# Binder design review: an AraC family ligand binding domain

The binder covers a largely hydrophobic surface, formed by helices, strands and loops, on an AraC family ligand binding domain-containing protein from Aeromonas dhakensis. All structures and binding outcomes here are computed, not measured.

Target: MSRADTAPDHHSFWHDPALPFIEARAVQDGRRVCYDKHSHPHFSIGAITGGHSHYLNQHSRQEVGRGHLVLMNPEEVHACNPVADEPWSYLMFYLDTGWLQRQQEEAGLGHEFRPFDMTASRDPLLYQGLCRLHRQLWQEPAQPL

Starting binder: DESEIREEIARFIRRKLRDYLEALEELAERDDSDEEERKELLREAREAFIYWALAALMSAFQPDADLFQ

Structure prediction before any mutation:
């Protein structure tokens, strides 16, 4: 049973017990969600859908905007802050590391989770693919925002 | 151009989705399965599609050179 919540800071959570390896979030205004540095045990990948953000991932800094994907390996400290205090929006997947490691193992990458070397991407194909999959998670009951 | 590349991937994903949905329809029509069994099969089908799509997308972020490590 999937679930979508809308928090006071204009974001929604998606989770389905039948798909325990995925959590997803759609954020309308990232100024209220990503000000603090944090880390978590899941791998995460996000798509910036509006505005701009200063993306900090451990030792790297860059400005990201619409069309960017950001990738955070498990336990990497990261933060996103607004550019010029302007609103910005994004979609996020949080993926179970065990599940992801099993996909890597099947592809011949070894028996332990292999961190991604890439922290950001502008590949339009991968950007669009991720965004489309994210929207499909919300089909019935689809909950925008 | 980028437009053609996107169209090829969209065709690929659409083809895989079509093949998958056809298999689901065949399962749904094959016997007098009750509504609960149909719901279970549809749930499993959705899980498999999301699994496959996500696995394919994530594999695209791993350069070929990294496959040797």
């Amino acid at each position: 049973m999937s679930r979508a919540d809308t928090a006071p800071d204009h974001h929604s959570f998606w989770h389905d017990p039948a798909l325990p390896f995925i959590e997803a979030r759609a954020v309308q205004d990232g100024r209220r969600v990503c000000y603090d540095k944090h880390s978590h045990p899941h791998f995460s990948i996000g798509a910036i859908t509006g505005g701009h953000s200063h993306y900090l991932n451990q030792h790297s800094r860059q400005e990201v905007g619409r069309g960017h994907l950001v990738l955070m390996n498990p336990e990497e400290v990261h933060a996103c802050n607004p550019v010029a205090d302007e609103p910005w929006s994004y979609l996020m997947f949080y993926l179970d590391t065990g599940w992801l490691q099993r996909q890597q193992e099947e592809a011949g990458l070894g028996h332990e989770f292999r961190p991604f070397d890439m922290t950001a991407s502008r590949d339009p194909l991968l950007y669009q693919g991720l965004c489309r999959l994210h929207r499909q998670l919300w089909q019935e009951p689809a909950q925008p925002l | 151009d980028e437009s053609e590349i996107r169209e090829e991937i969209a065709r690929f994903i659409r083809r895989k989705l079509r093949d998958y949905l056809e298999a689901l329809e065949e399962l749904a029509e094959r016997d007098d399965s009750d509504e609960e069994e149909r719901k279970e099969l549809l749930r499993e089908a959705r899980e498999a599609f999301i699994y496959w799509a996500l696995a394919a997308l994530m594999s695209a972020f791993q350069p070929d050179a990294d496959l040797f490590q």

The 69-residue binder starts with its second helix against this surface. Each variant is made from and compared with the parent, the best design so far. Residues are the binder's unless labelled as the target's.

1. According to the prediction, E2I/A55Y/D66E binds far worse than the parent. No reliable pose emerges. E2 and D66 contribute little contact, whereas A55 sits against target W99 and Q103, where tyrosine may not fit.

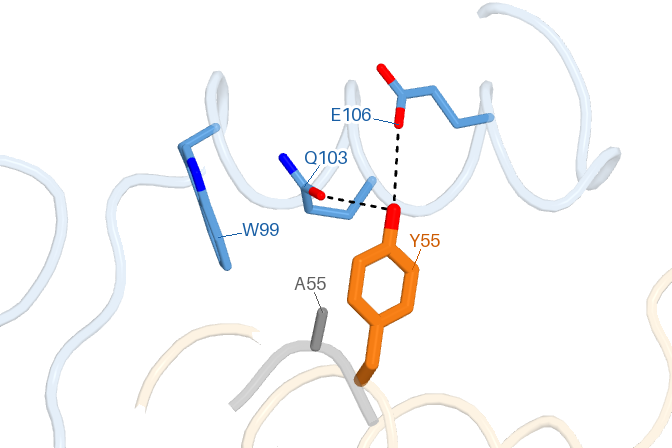
A55Y beside target W99, Q103 and E106, with the old side chain gray, the new one orange and target residues blue. Each close-up shows one of several predicted models, with close polar atoms joined by dashes; a bond that most other predictions lack is treated as absent in the text.

2. E47V shows essentially unchanged predicted binding, and the parent stays. Valine keeps the contact with target L19 and adds A18, while R46 loses its salt bridge to target D16. Position 47 apparently does not need its charge.

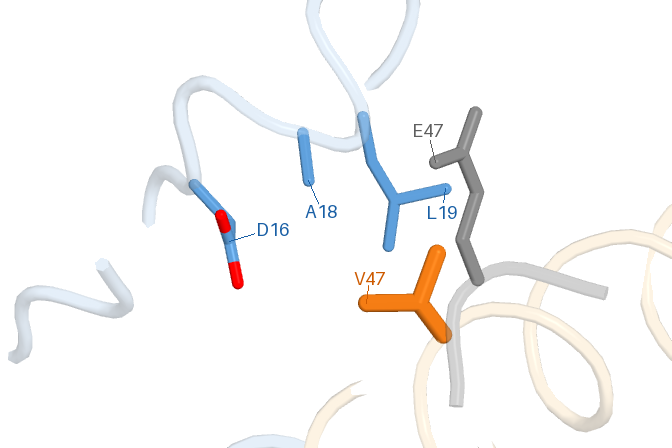
E47V with target D16, A18 and L19.

3. A60I/F61Y/L67D may render the binder far less potent, the model suggests. Its placement becomes uncertain. A60 lies against target L126, and F61 among hydrophobic residues including target I45, L71 and F116. Extra bulk or a buried hydroxyl could disturb that fit.

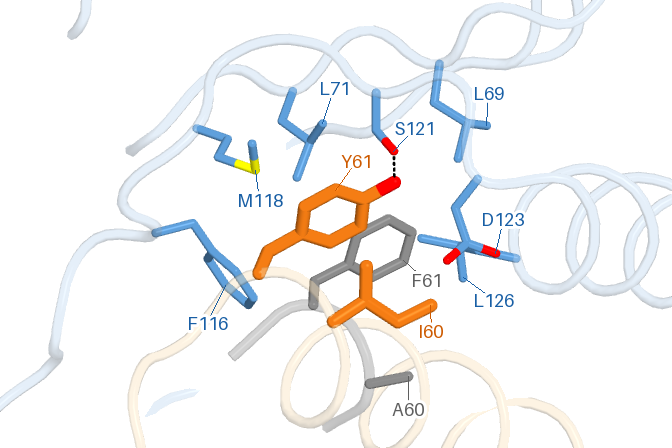
F61Y and A60I with target L69, L71, F116, M118 and L126.

4. Predicted binding with Q62L worsens. The loop glutamine rests on target L109 and F116, seemingly suitable neighbours for leucine, yet the variant has no dependable pose. The contacts do not explain this.

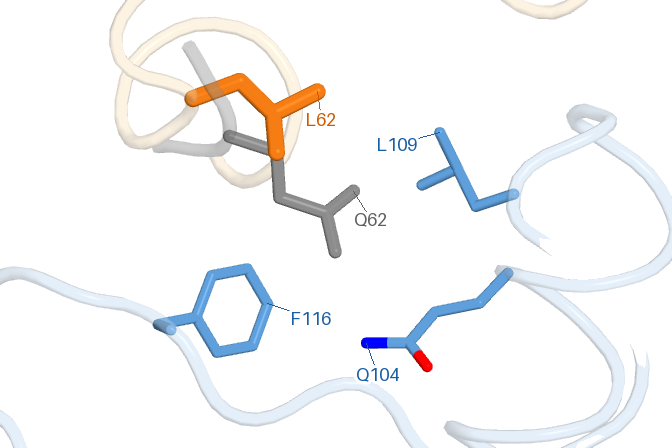
Q62L with target Q104, L109 and F116.

5. In the model, E47R/L57M/D66N appears to compromise binding. No pose is well supported. The swaps reverse a charge beside target L19 and put flexible methionine where L57 fits against target G129, L130 and L133. Either could contribute.

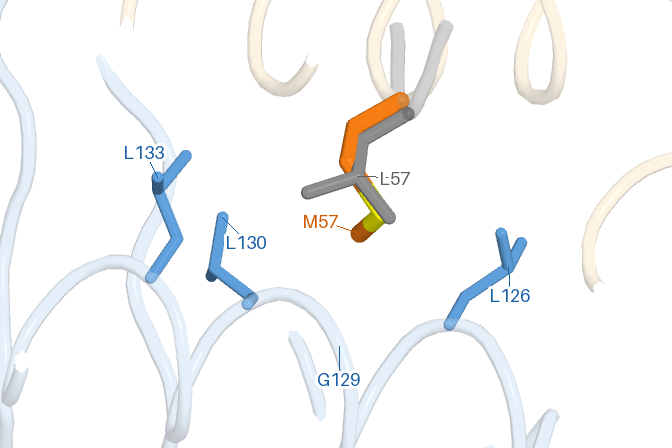
L57M with target L126, G129, L130 and L133.

6. R46N/L54D/M58T is predicted to make the binder far less sticky. It cannot be placed reliably. L54 nestles among target F21, I22, L95, W99 and L133, where burying aspartate is probably costly. The other swaps remove the arginine paired with target D16 and shorten M58, which reaches target F43 and I45.

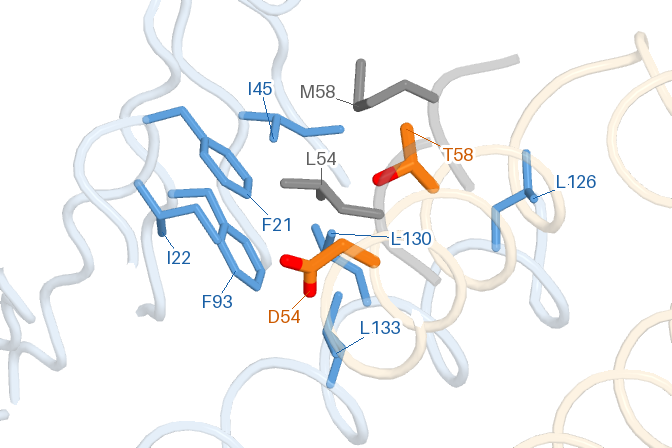
L54D and M58T, laid onto the parent's pose, with target F21, I22, I45, F93 and L133.

7. The prediction has R46K/A53K/Q62L binding better, and it becomes the parent. K46 loses the salt bridge to target D16 but still hydrogen-bonds to the backbone of target L137. K53 stays on target L133, and L62 on target F116. The pose shifts, bringing F12 of the first helix onto target Q103, E106 and A107. Since Q62L alone fares worse, the gain presumably depends on one or both lysines.

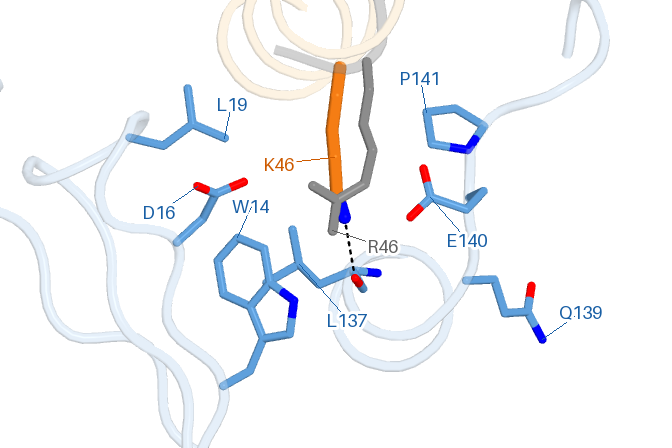
R46K with target W14, D16, L19 and L137.

8. F61N shows reduced binding in the model. Asparagine hydrogen-bonds with target R114 and still meets F116, but leaves the target's I45, L69, L71, M118 and L126 as the pose moves. Polar bonds seem a poor trade for the ring's hydrophobic contact.

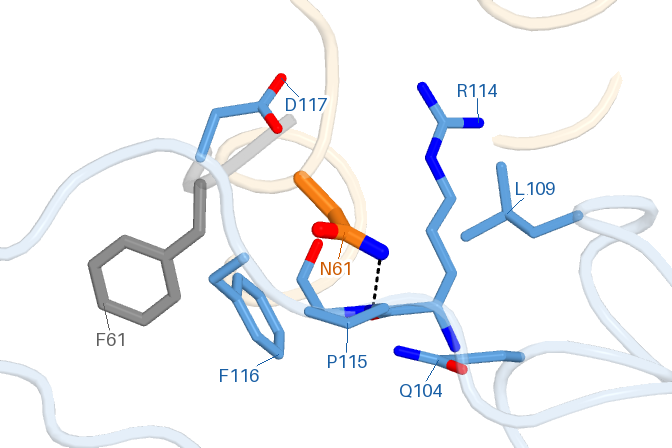
F61N, with the old binder laid onto the new pose, near target L109, R114 and F116.

9. Y20N may, by prediction, leave the binder far less potent. The pose becomes unreliable, although Y20 only grazes target Q143, P144 and L145. Contacts explain little here; the tyrosine may support the binder's own fold.

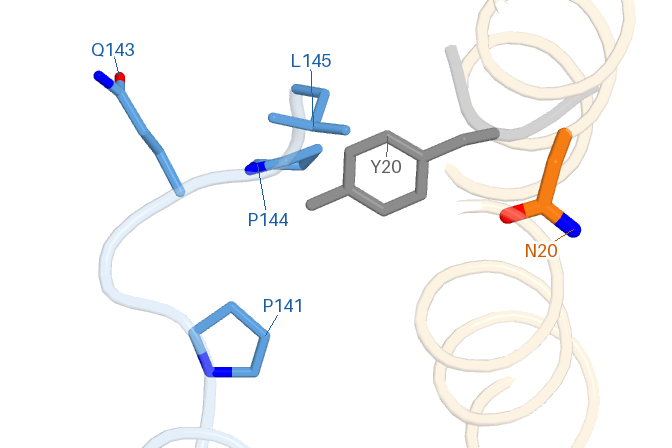
Y20N with target P141, Q143, P144 and L145.

10. Modelled binding with L54A/F61Q/L67A worsens sharply. No convincing complex forms. L54, on target W99, shrinks, and F61 turns polar in hydrophobic surroundings, which plausibly costs packing. L67 bonds to target R114 through its backbone, something alanine could also do.

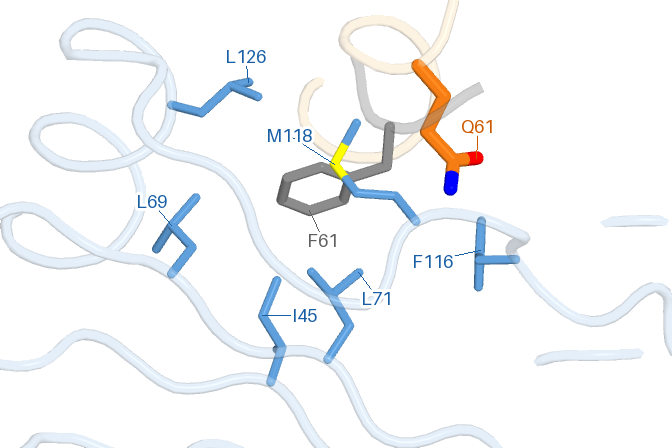
F61Q, laid onto the parent's pose, with target I45, L69, L71, F116, M118 and L126.

11. Computationally, F12S/E47V/M58I appears to compromise binding severely. Its position on the target is unresolved. E47V was neutral earlier, so suspicion falls on removing the F12 ring from target Q103, E106 and A107, or putting branched isoleucine beside target L100 and F116.

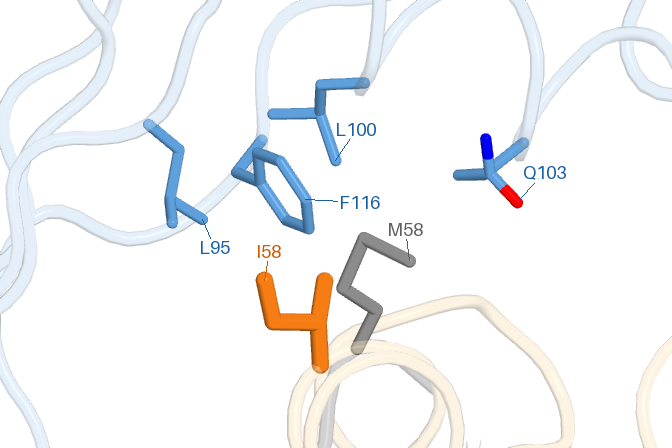
M58I with target L95, L100, Q103 and F116.

12. Y51H/L62Q/L67F leaves the binder about as sticky in the model, and the parent stays. Histidine keeps a ring against target F21 and W99 but loses the hydrogen bond to W99. Q62 bonds to the backbone of target R114, perhaps compensating as position 67 lets go of that residue.

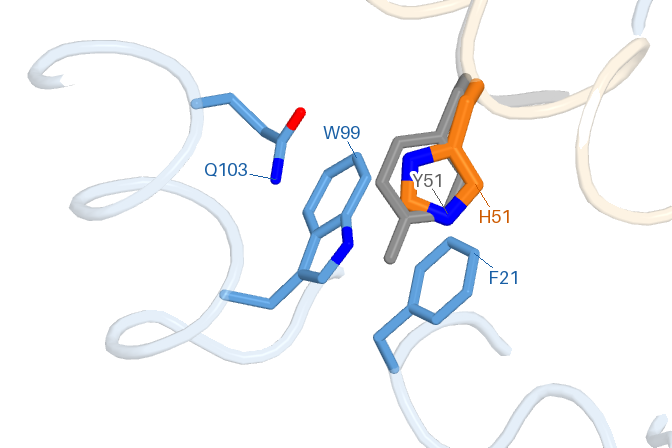
Y51H with target F21, W99 and Q103.

13. According to the prediction, L24F/E47D/L57F binds far worse. No trustworthy pose results. L24 makes no lasting target contact and L57 only brushes target L126 and L130, so the contacts say little. The larger rings might crowd the fold or the interface.

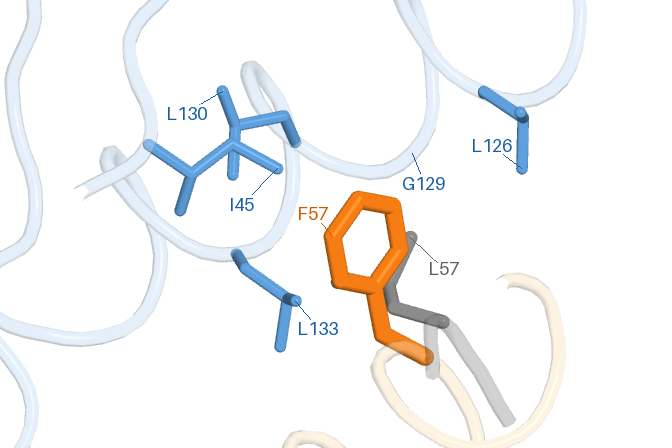
L57F with target I45, L126, G129, L130 and L133.

14. E8R shows greatly improved predicted binding and becomes the parent. Glutamate merely lies against target A107 and G108, whereas arginine hydrogen-bonds to the G108 backbone. An exposed carbonyl in this loop would suit a long, positive donor. The pose also shifts: K46 settles onto target L137, F49 onto target L133 and L57 onto target I45, while M58 leaves target F116. The gain may reflect this reseating as well as the new bond.

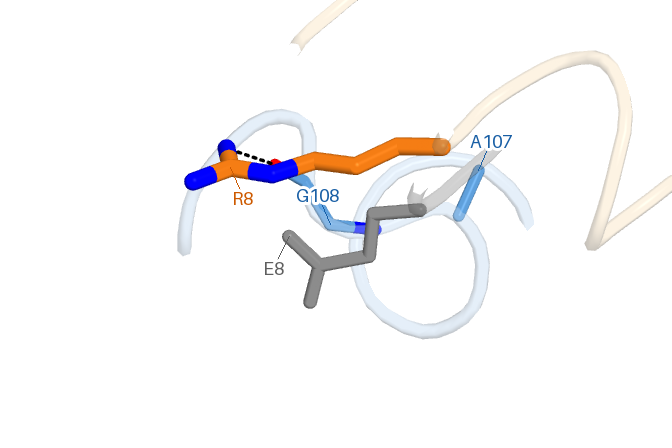
E8R with target A107 and G108.

15. I5V/A23V/F68L is predicted to render the binder less potent. Position 5 remains only lightly in touch with target L109, and positions 23 and 68 have no lasting target contact before or after. The interface offers no clear explanation.

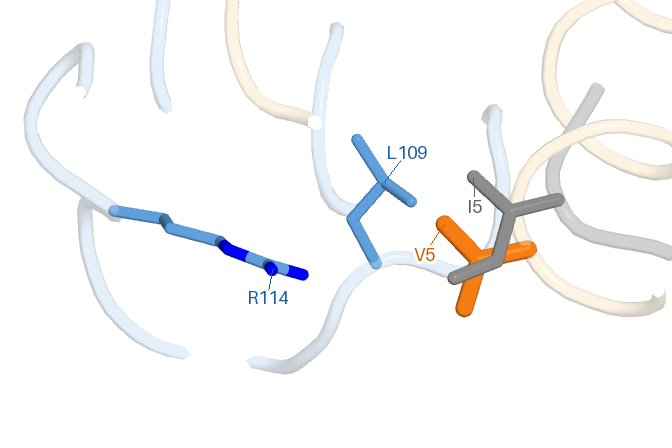
I5V with target L109 and R114.

16. Predicted binding with Y51R/A60G/F68L worsens. Arginine stays against target F21 and W99 but loses target Q103 and the bond to W99. Glycine gives up target F116 and may loosen the helix. The pose moves, pulling K46 off target L137 and F49 off target L133.

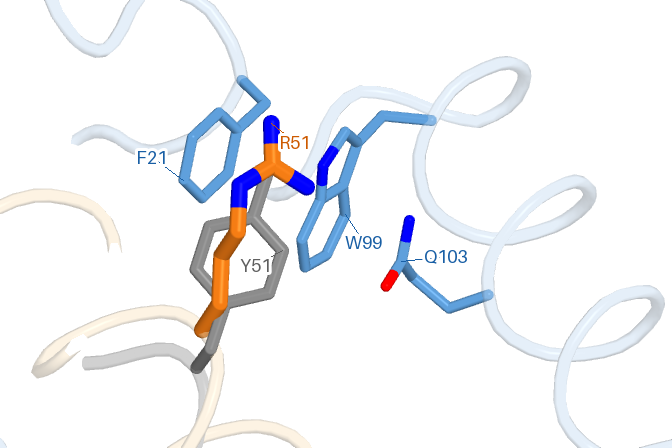
Y51R with target F21, W99 and Q103.

17. In the model, I5V/L42Q/Y51R appears to weaken binding. R51 retains only target F21, Q42 loses leucine's faint contact with target E140 and P141, and V5 changes little. Both Y51R variants decline while the Y51H variant holds, suggesting that a ring matters more than the hydrogen bond, though no variant isolates this.

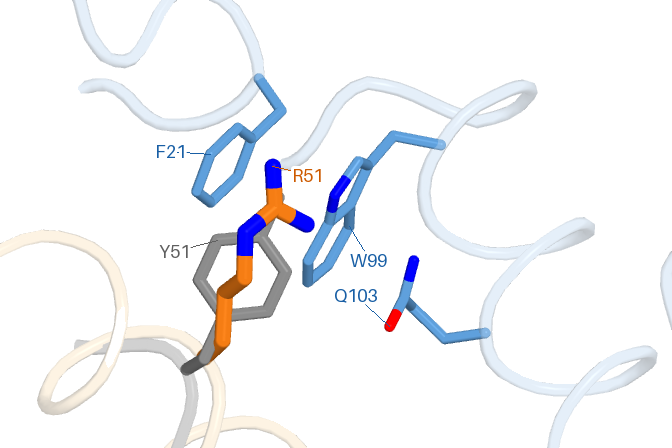
Y51R beside target F21, W99 and Q103.

18. L17N/E47L/F49T makes the binder far less sticky in the prediction. L47 adds target W14 and D16, but T49 loses phenylalanine's hold on target L133 and Q136. The pose shifts, detaching R8 from target G108 and I9 from target L109. Position 17 has no lasting target contact, so any effect there probably acts through the fold.

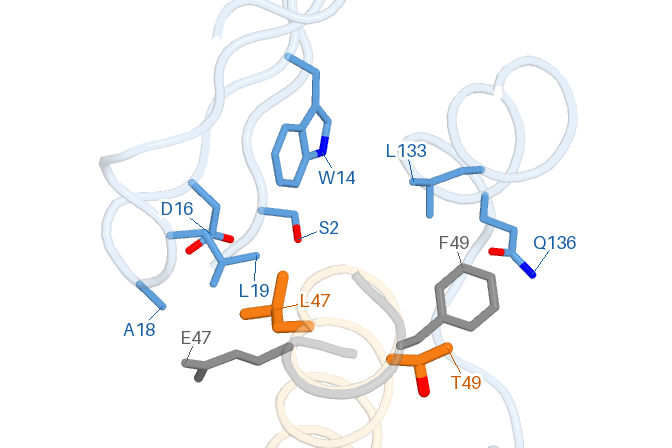
E47L and F49T with target W14, D16, L19, L133 and Q136.

The best design is variant 14, carrying E8R/R46K/A53K/Q62L. It is predicted to bind far better than the start, with a confidently modelled interface.

Final binder: DESEIRERIARFIRRKLRDYLEALEELAERDDSDEEERKELLREAKEAFIYWKLAALMSAFLPDADLFQ

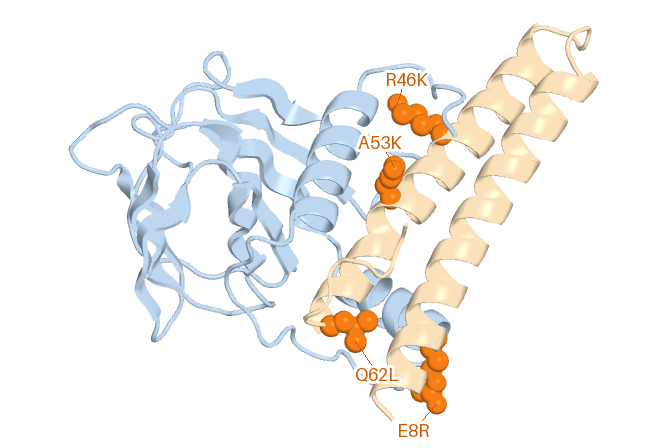
The final complex, with the target pale blue, the binder pale orange and side chains that differ from the start as orange spheres.

The predictions favor a hydrophobic second helix supported by contacts from the first. In the final pose, F49 and I50 cover target L133, Y51 and L54 meet target W99, and L57 reaches target I45. M58 and F61 lie against target Q104 and L109, with F61 and small A60 on target F116. Rings look preferable at 49, 51 and 61, and nonpolar chains at 50, 54, 57 and 58.

Around that core, the predictions favor long, positive donors: R8 for the target G108 backbone, K46 for the target L137 backbone, and R15 and K16 for target E106. F12 adds a ring over target Q103, E106 and A107. K53 covers target L133, although it sits near the like charge of target R132.

The models argue against polar replacements for F61 or Y20 and, less directly because the swaps come in groups, against charge at 51 or 54, extra bulk at 55, 57 or 60, and small residues at 12 or 49.